Client: The target is a bAvd-like domain-containing protein from Gammaproteobacteria: MSRQYRDAIISSEQMQIIKKFDTVVNYIYPIMQNAPRVHAVLRDKIINALFEQVDLFIKAGKSGQKSKLYLCDAGLANLRYLIRFATKSAQKIFTPRQHAVALTRISECGSMLNSWINKSK

The starting antibody Fv is: VH: QVQLVQSGAEVKKPGSSVKVSCKASGGLNRFYEISWVRQAPGQGLEWMGGIIPKFGIRNYAQKFQGRVTITADESTSTAYMELSSLRSEDTAVYYCARMDLSEDSLDSFSVWGQGTMVTVSS VL: QSVLTQPPSVSGAPGQRVTISCTGGNSNIGGLGQVHWYQQLPGAAPKLLIYGNDERPSGVPDRFSGSQSGTSASLAITGLQADDEADYYCQSVSSDETDFFFGGGTQLTVL

Predicted complex (target, then binder):
């Protein structure tokens, strides 16, 4: 096995948080796909925020920089805002229960991120 | 292990109310949903409603709207279901059941209480 | 009337395979809907057997399996045992997740 294969191993924190964030994506994405066309802009913003969050987690793990972890936290806060907005202004996108499930899963990712921040230099 | 322990059997007269409790050994301060499901003798399972205590969200089956009230007390880790204007048709075993909103088993009832028999008779 | 339809009873001999169907009248099972299955032994509370159409909780033997196709879901039990004699329920949720539906139940008899 060459050295480059070993260097491709993802950090434990990065792997765990992305795996947990998959539960956020898997819950929200189908709801977005069924959103009425009138909400297409909001739908696209939420979908983009979901996948941008994954990118932020990857960059944080690859760089090892604490500043990248704070960007991950800002990304989660942005997702919480967008989902809350989709619940209030577009009742056909998220019901109150769907909002609670999404927030639950995002909060669990936030707890994992806080643990990761505390372990970083 | 998480356990749901329900209050004991009740005998009620028509027109009265019953309040069944469900104590969760793992607490209610996490992201849990507690639902109530009843089963009349020889009949199937019937969902009545549920509560997400952390968010204060309640949903009730249409059949029970106006007669059922579901509440929770996080300090005692206990959920409650109150059914008013009781009829003989309300004679059933009443179960509480829990789901973890963060798990892959979402929308399924992974943990059940032992059941509470409520008998409505004159 | 149940949103989910199950046969009232099925039977099989020890060691055989049985299936229990669960049919929705609309998109509750098809599309993005998921079906969950419960076993209820006599005098006991229901127990989650299958979630998300085909996932087994820890402790459920692999001779229990679930599947979904179109507007129908199916629970299969292989290697039938006397202790499998119970009532079986399918369950789903409405598309907005505000209503939960159980099938009418299927009584399994082991001959």
């Amino acid at each position: 096995m060459s050295r480059q294969y070993r260097d491709a191993i993802i950090s434990s924190e990065q792997m765990q948080i992305i795996k947990k964030f998959d539960t956020v994506v898997n819950y929200i994405y189908p709801i977005m796909q069924n959103a009425p066309r009138v909400h297409a802009v909001l739908r696209d913003k939420i979908i983009n925020a979901l996948f941008e969050q994954v990118d932020l987690f990857i960059k944080a793990g690859k760089s090892g920089q604490k500043s990248k972890l704070y960007l991950c936290d800002a990304g989660l806060a942005n997702l919480r805002y967008l989902i809350r907005f989709a619940t209030k202004s577009a009742q056909k996108i998220f019901t109150p229960r769907q909002h609670a499930v999404a927030l639950t899963r995002i909060s669990e990712c936030g707890s994992m991120l806080n643990s990761w921040i505390n372990k970083s230099k | 292990q998480v356990q749901l322990v329900q209050s004991g059997a009740e005998v009620k007269k028509p027109g009265s109310s019953v309040k069944v409790s469900c104590k969760a050994s793992g607490g209610l301060n996490r992201f849990y949903e507690i639902s109530w499901v009843r089963q009349a003798p020889g009949q199937g399972l019937e969902w009545m409603g549920g509560i997400i205590p952390k968010f204060g969200i309640r949903n009730y089956a249409q059949k029970f709207q106006g007669r059922v009230t579901i509440t929770a007390d996080e300090s005692t880790s206990t959920a409650y279901m109150e059914l008013s204007s009781l009829r003989s048709e309300d004679t059933a075993v009443y179960y509480c059941a829990r789901m973890d909103l963060s798990e892959d088993s979402l929308d399924s009832f992974s943990v059940w209480g032992q059941g509470t028999m409520v008998t409505v008779s004159s | 009337q149940s949103v989910l339809t199950q046969p009232p009873s099925v039977s099989g001999a020890p060691g055989q395979r049985v299936t229990i169907s669960c049919t929705g009248g609309n998109s509750n099972i098809g599309g993005l809907g998921q079906v969950h299955w419960y076993q209820q032994l006599p005098g006991a509370a229901p127990k989650l057997l299958i979630y998300g159409n085909d996932e087994r909780p820890s402790g459920v033997p692999d001779r229990f399996s679930g599947s979904q196709s179109g507007t129908s879901a199916s629970l299969a039990i292989t290697g039938l045992q006397a202790d499998d004699e119970a009532d079986y329920y399918c369950q789903s949720v409405s598309s907005d997740e505000t209503d939960f539906f159980f099938g009418g139940g299927t009584q399994l008899t082991v001959l």

Consultant: Every structure and binding effect here is predicted by computation, not measured.

Client: Numbering sequentially along the heavy (H:) and light (L:) chains, how would you characterise the impact of H:E33Y with L:L32S?

Consultant: The bound state is predicted to be greatly destabilised. H:E33 in CDR-H1 forms a salt bridge with target R97, and L:L32 in CDR-L1 rests against target P30. The variant has no reliable pose, so losing the charge pair is only a possible cause.

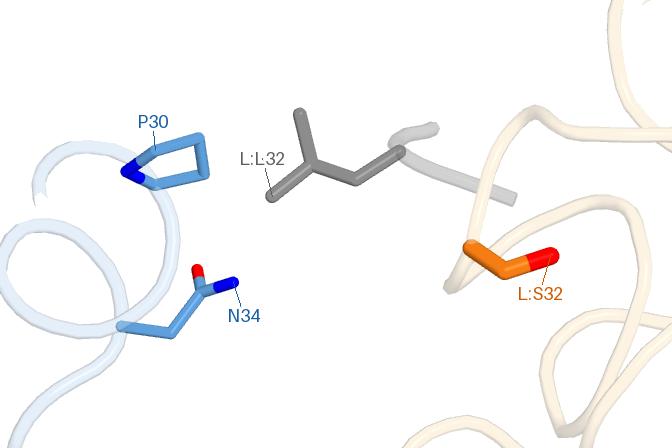
L:L32S overlaid on the earlier pose near target P30 and N34, with the old side chain gray, the new one orange and target residues blue. Throughout, dashed lines are the polar contacts of just the one model drawn; a bond that most other predictions lack is treated as absent in the text.

Client: Would H:S102L be a step backward?

Consultant: No, a predicted step forward. This CDR-H3 serine hydrogen-bonds to target E108. Leucine gives up that bond but lies across target T104, R105 and E108, and covering their nonpolar portions probably outweighs the loss. This design becomes the parent sequence.

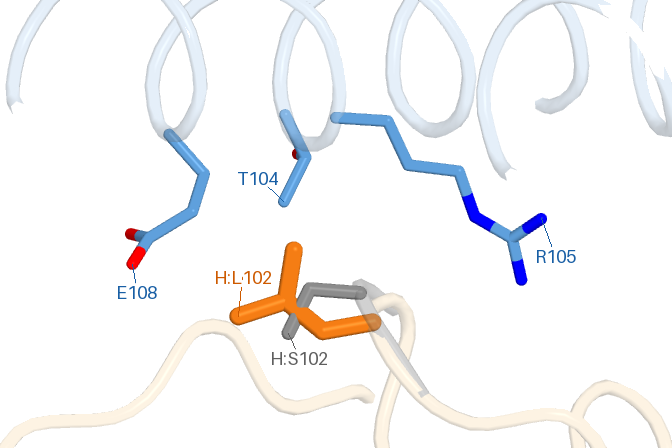
H:S102L beside target T104, R105 and E108.

Client: Is binding worse or better with L:E97G?

Consultant: Neither; it is predicted to be about unchanged. In CDR-L3, the glutamate hydrogen-bonds to target Y27, touches Q98 and pairs with R97. Glycine keeps only a backbone hydrogen bond to R97, so those side-chain contacts seem to add little overall. The parent sequence stays.

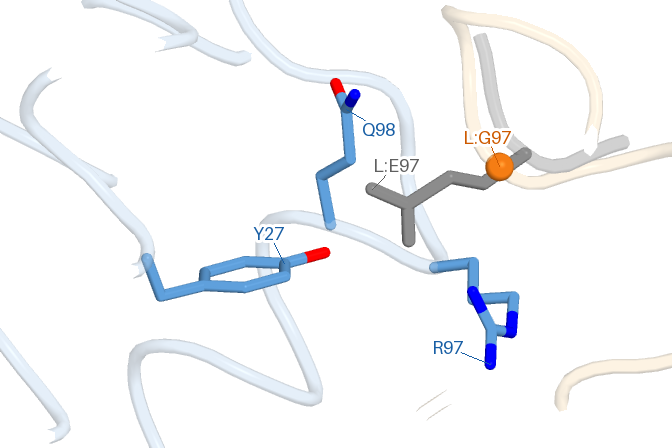
L:E97G near target Y27, R97 and Q98.

Client: What do H:L102T and H:L106G do to the bound state?

Consultant: They are predicted to destabilise it. H:T102 keeps target E108 and gains a backbone hydrogen bond to K20, but leaves T104 and R105. Glycine removes the CDR-H3 leucine's contacts with target Y27 and V101, and H:D107 loses its salt bridge to target R97. New polar contacts nearby apparently cannot compensate, so neither replacement is kept.

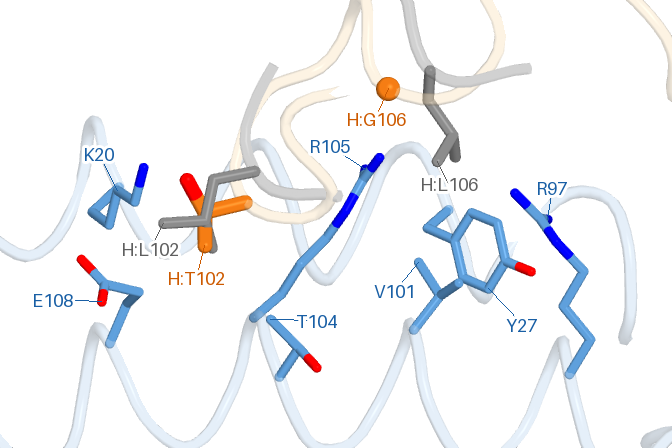
H:L102T and H:L106G among target K20, Y27, V101, T104, R105 and E108.

Client: Would H:F31N with H:I57V set the binder back?

Consultant: No, the prediction improves. H:N31 in CDR-H1 touches target T104, as phenylalanine did. H:V57 in CDR-H2 keeps target P96 and adds R97. The smaller side chains may fit more comfortably, though their contributions cannot be separated. Both join the parent sequence.

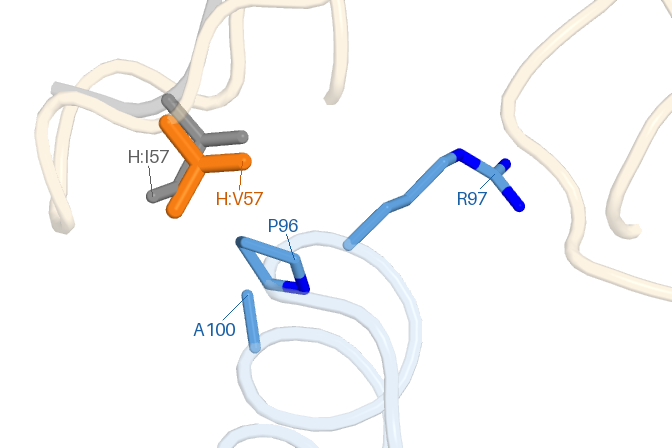
H:I57V near target P96, R97 and A100.

Client: Is binding worse or better with H:N31Y and L:F100D?

Consultant: Worse, as modelled. Tyrosine still touches target T104, but in CDR-L3, aspartate loses the phenylalanine's contact with target R97. H:L101 also leaves target T104. An opposite charge does not automatically replace a ring lying against arginine. The pair is dropped.

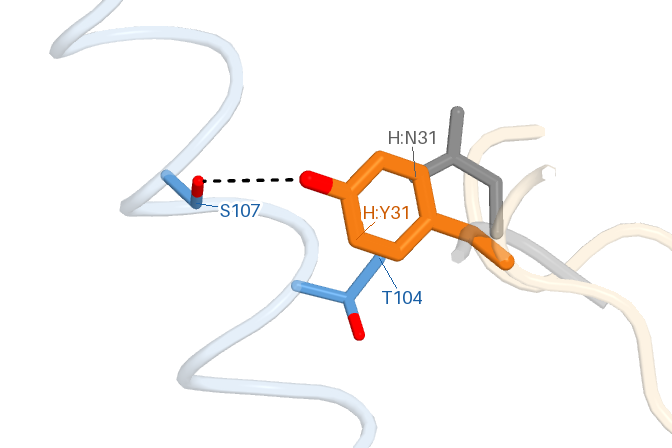
H:N31Y near target T104 and S107.

Client: How would you characterise H:L106R with L:E97F?

Consultant: The predicted stability is about unaltered, although the pose shifts. H:R106 leaves target Y27 and V101 for T23 and R105, close to a like charge, and the H:D107 salt bridge disappears. L:F97 trades its predecessor's charge pair for a nonpolar patch of target Y27, P30 and I31. Gains may offset losses, and the parent sequence stands.

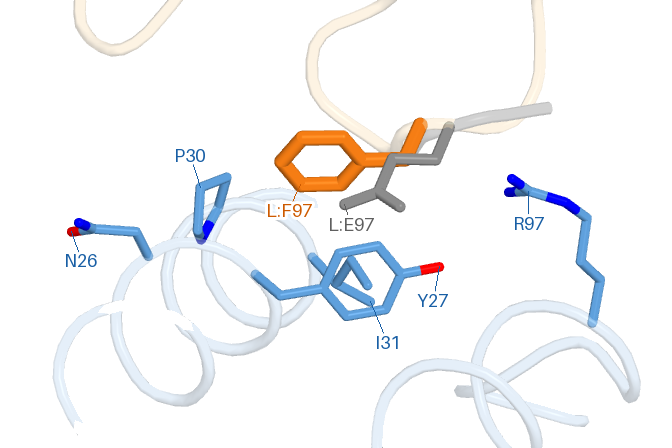
L:E97F near target Y27, P30, I31 and R97, with the old binder overlaid on the new pose.

Client: Would H:L106E with L:T98I be a step backward?

Consultant: Yes, predicted binding worsens. H:E106 keeps target Y27 and forms a salt bridge with R105, but loses V101, while H:D107 separates from target R97. In CDR-L3, isoleucine firms up a marginal contact with target T95. Added contacts need not mean a better fit, and both replacements are discarded.

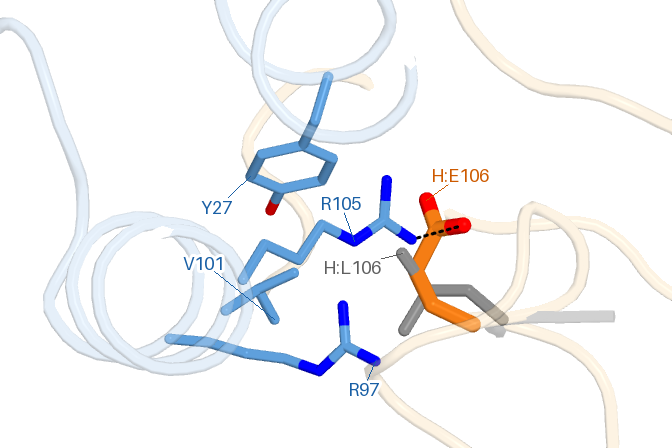
H:L106E among target Y27, R97, V101 and R105.

Client: Do H:F55N and H:V57W make binding worse or better?

Consultant: Far worse, by prediction. In CDR-H2, H:F55 covers target A100 and L103, whereas asparagine only grazes A100 and T104. Tryptophan keeps target R97 but loses P96, and H:L101 leaves target V101. Reduced hydrophobic cover, perhaps with crowding, is a plausible cause. Neither is carried forward.

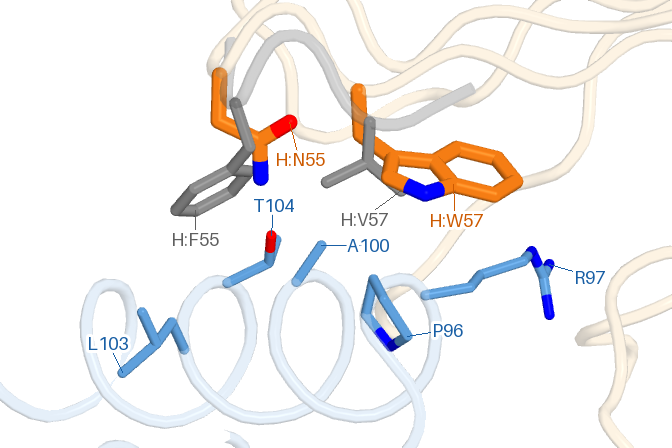
H:F55N and H:V57W near target P96, R97, A100, L103 and T104.

Client: What is the impact of H:L101R on the bound state?

Consultant: It is predicted to be severely destabilised. This CDR-H3 leucine sits against target V101 and T104, with its backbone hydrogen-bonded to R105. Arginine leaves no dependable pose, probably because a long, positive side chain suits neither that patch nor the nearby target arginines. Leucine stays.

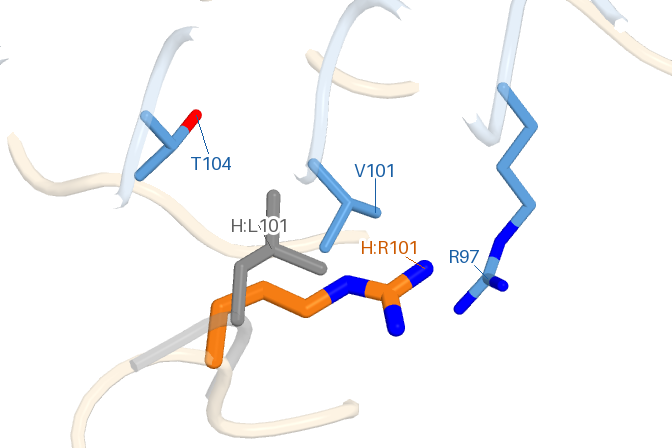
H:L101R overlaid on the earlier pose near target R97, V101 and T104.

Client: Would H:F55D with L:D96S cost the binder anything?

Consultant: Yes, binding is expected to weaken. H:D55 touches target A100 but loses L103, and H:L101 leaves target T104. In CDR-L3, L:S96 preserves the backbone hydrogen bond to target T95. That points tentatively to the missing aromatic ring, and the parent sequence is retained.

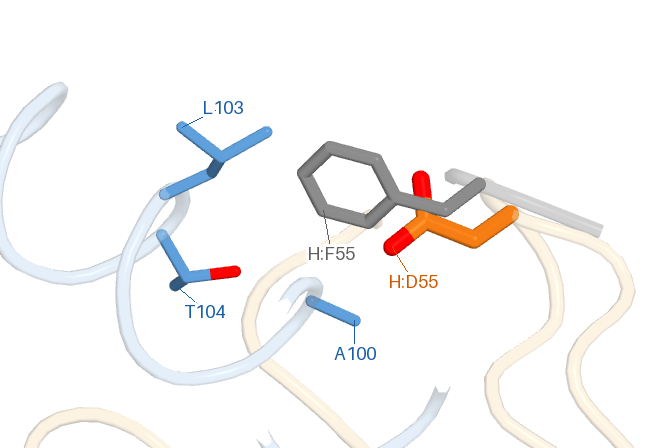
H:F55D near target A100, L103 and T104.

Client: Is binding worse or better with H:L102F and H:L106N?

Consultant: Much worse in the prediction. H:F102 keeps target T104 and E108 but loses R105. H:N106 gives up target Y27 while hydrogen-bonding to R97 and R105. The H:L101 backbone bond and H:D107 salt bridge also go, suggesting that the loop sits less well. Both leucines stay.

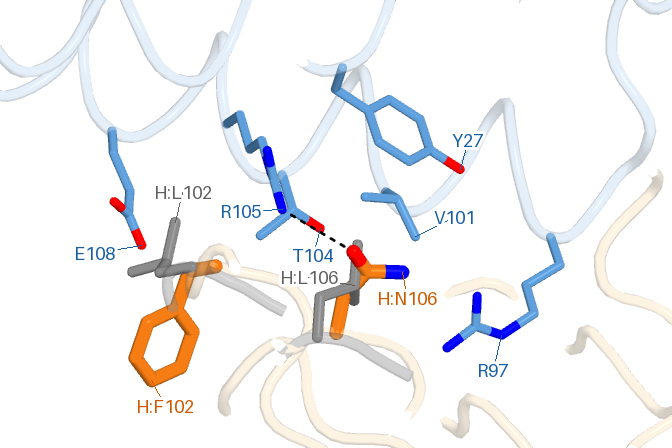
H:L102F and H:L106N among target Y27, R97, V101, T104, R105 and E108.

Client: How do H:L102I and L:E97I affect the bound state?

Consultant: It is destabilised in the model. H:I102 retains only target E108, and H:L101 loses target V101 and T104. L:I97 gains target I31 but gives up the salt bridge to R97. Isoleucine branches nearer the backbone than leucine, which may matter at H:102, though this design cannot isolate that. The pair is not kept.

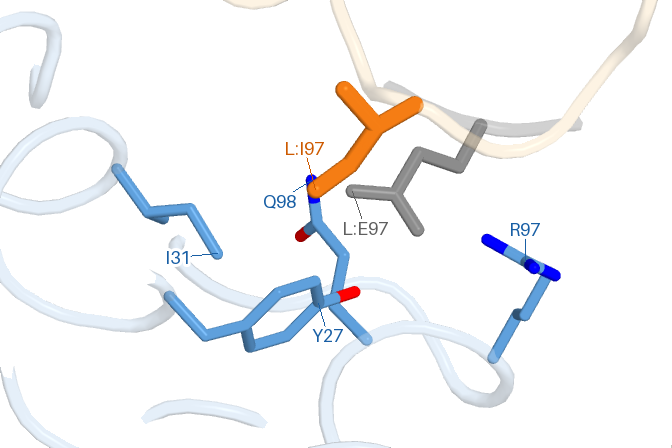
L:E97I near target Y27, I31, R97 and Q98.

Client: Would H:E103R with L:E97Y be a step backward?

Consultant: Yes, computed binding declines. In CDR-H3, H:R103 keeps the backbone hydrogen bond to target R105, but brings positive charge toward a basic surface. L:Y97 lies against target Y27 and I31 in place of pairing with R97. H:L101 and H:L106 both lose target V101, which may be the cost. The parent sequence stays.

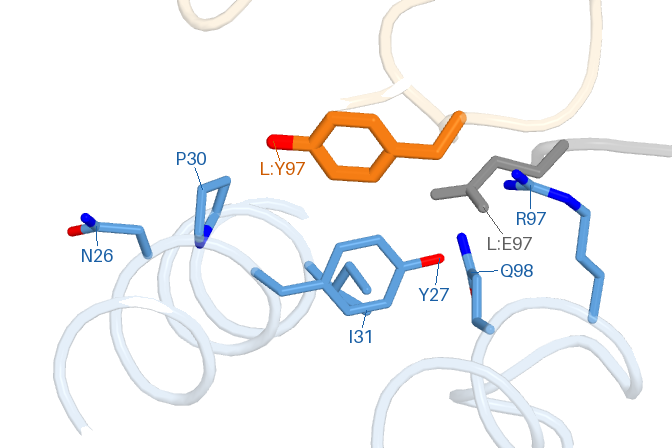
L:E97Y near target Y27, P30, I31, R97 and Q98.

Client: Is binding worse or better with H:K54T and H:E103A?

Consultant: Better, as predicted. The CDR-H2 lysine only brushes target S107, and threonine makes no lasting contact. H:A103 keeps the backbone hydrogen bond to target R105, which needs no particular side chain. The contacts do not explain the gain. Both replacements enter the parent sequence.

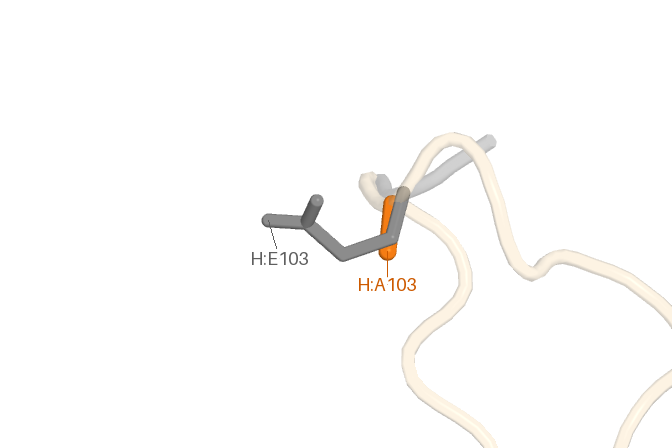
H:E103A, with no target residue close enough to be drawn.

Client: How would you characterise H:M99V with H:L106P?

Consultant: The bound state is predicted to be essentially unaltered. At H:99 in CDR-H3, either residue only skims target R97. Proline preserves the leucine's contacts with target Y27 and V101 and adds a backbone hydrogen bond to R97, perhaps offsetting the lost H:D107 salt bridge. Neither replacement is adopted.

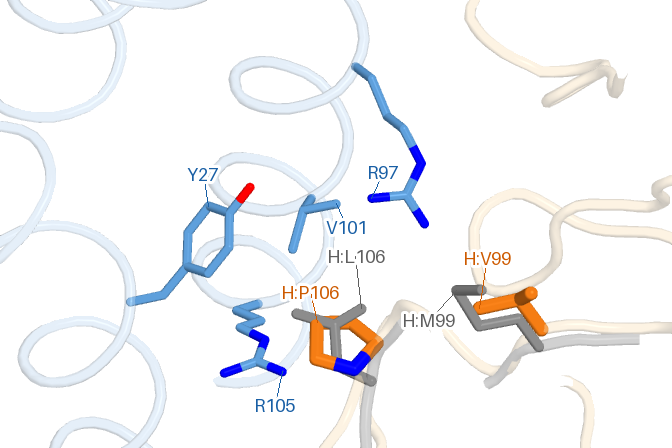
H:M99V and H:L106P near target Y27, R97, V101 and R105.

Client: Which design comes out best overall?

Consultant: The one carrying H:F31N, H:K54T, H:I57V, H:S102L and H:E103A. It has a confidently modelled interface and is predicted to bind far better than the start. Its sequence is: VH: QVQLVQSGAEVKKPGSSVKVSCKASGGLNRNYEISWVRQAPGQGLEWMGGIIPTFGVRNYAQKFQGRVTITADESTSTAYMELSSLRSEDTAVYYCARMDLLADSLDSFSVWGQGTMVTVSS VL: QSVLTQPPSVSGAPGQRVTISCTGGNSNIGGLGQVHWYQQLPGAAPKLLIYGNDERPSGVPDRFSGSQSGTSASLAITGLQADDEADYYCQSVSSDETDFFFGGGTQLTVL

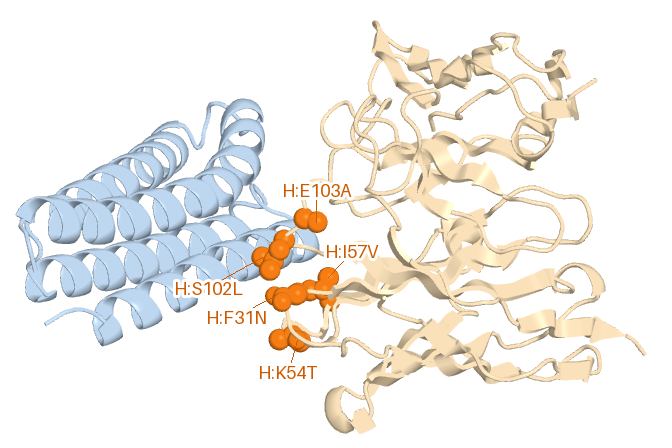
The whole final complex, with the target pale blue, the binder pale orange and side chains that differ from the start as orange spheres.

Client: What does this target want from a binder?

Consultant: The predictions favor nonpolar cover along its helical surface from P96 to E108. That means leucine at H:101 against target T104, leucine at H:102 across target T104, R105 and E108, phenylalanine at H:55 over target A100 and L103, and a compact valine at H:57 beside target P96. The H:102 leucine is the only gain traced to a single replacement. At H:106, leucine or proline covers target Y27 and V101.

Target R97 is held by the acidic H:E33 and H:D107 and the ring of L:F100, although the H:D107 bridge can be lost without a net predicted penalty. L:E97 also pairs with it, yet glycine does about as well. Target R105 takes backbone hydrogen bonds from H:101 and H:103, and alanine suffices at the latter.

The predictions argue most directly against arginine at H:101. With less certainty, because those replacements come in pairs, they also disfavor small polar residues at H:55, tryptophan at H:57, exchanging the H:102 leucine, and removing H:E33 or L:F100. Extra salt bridges and hydrogen bonds generally do not make up for lost nonpolar cover in these designs.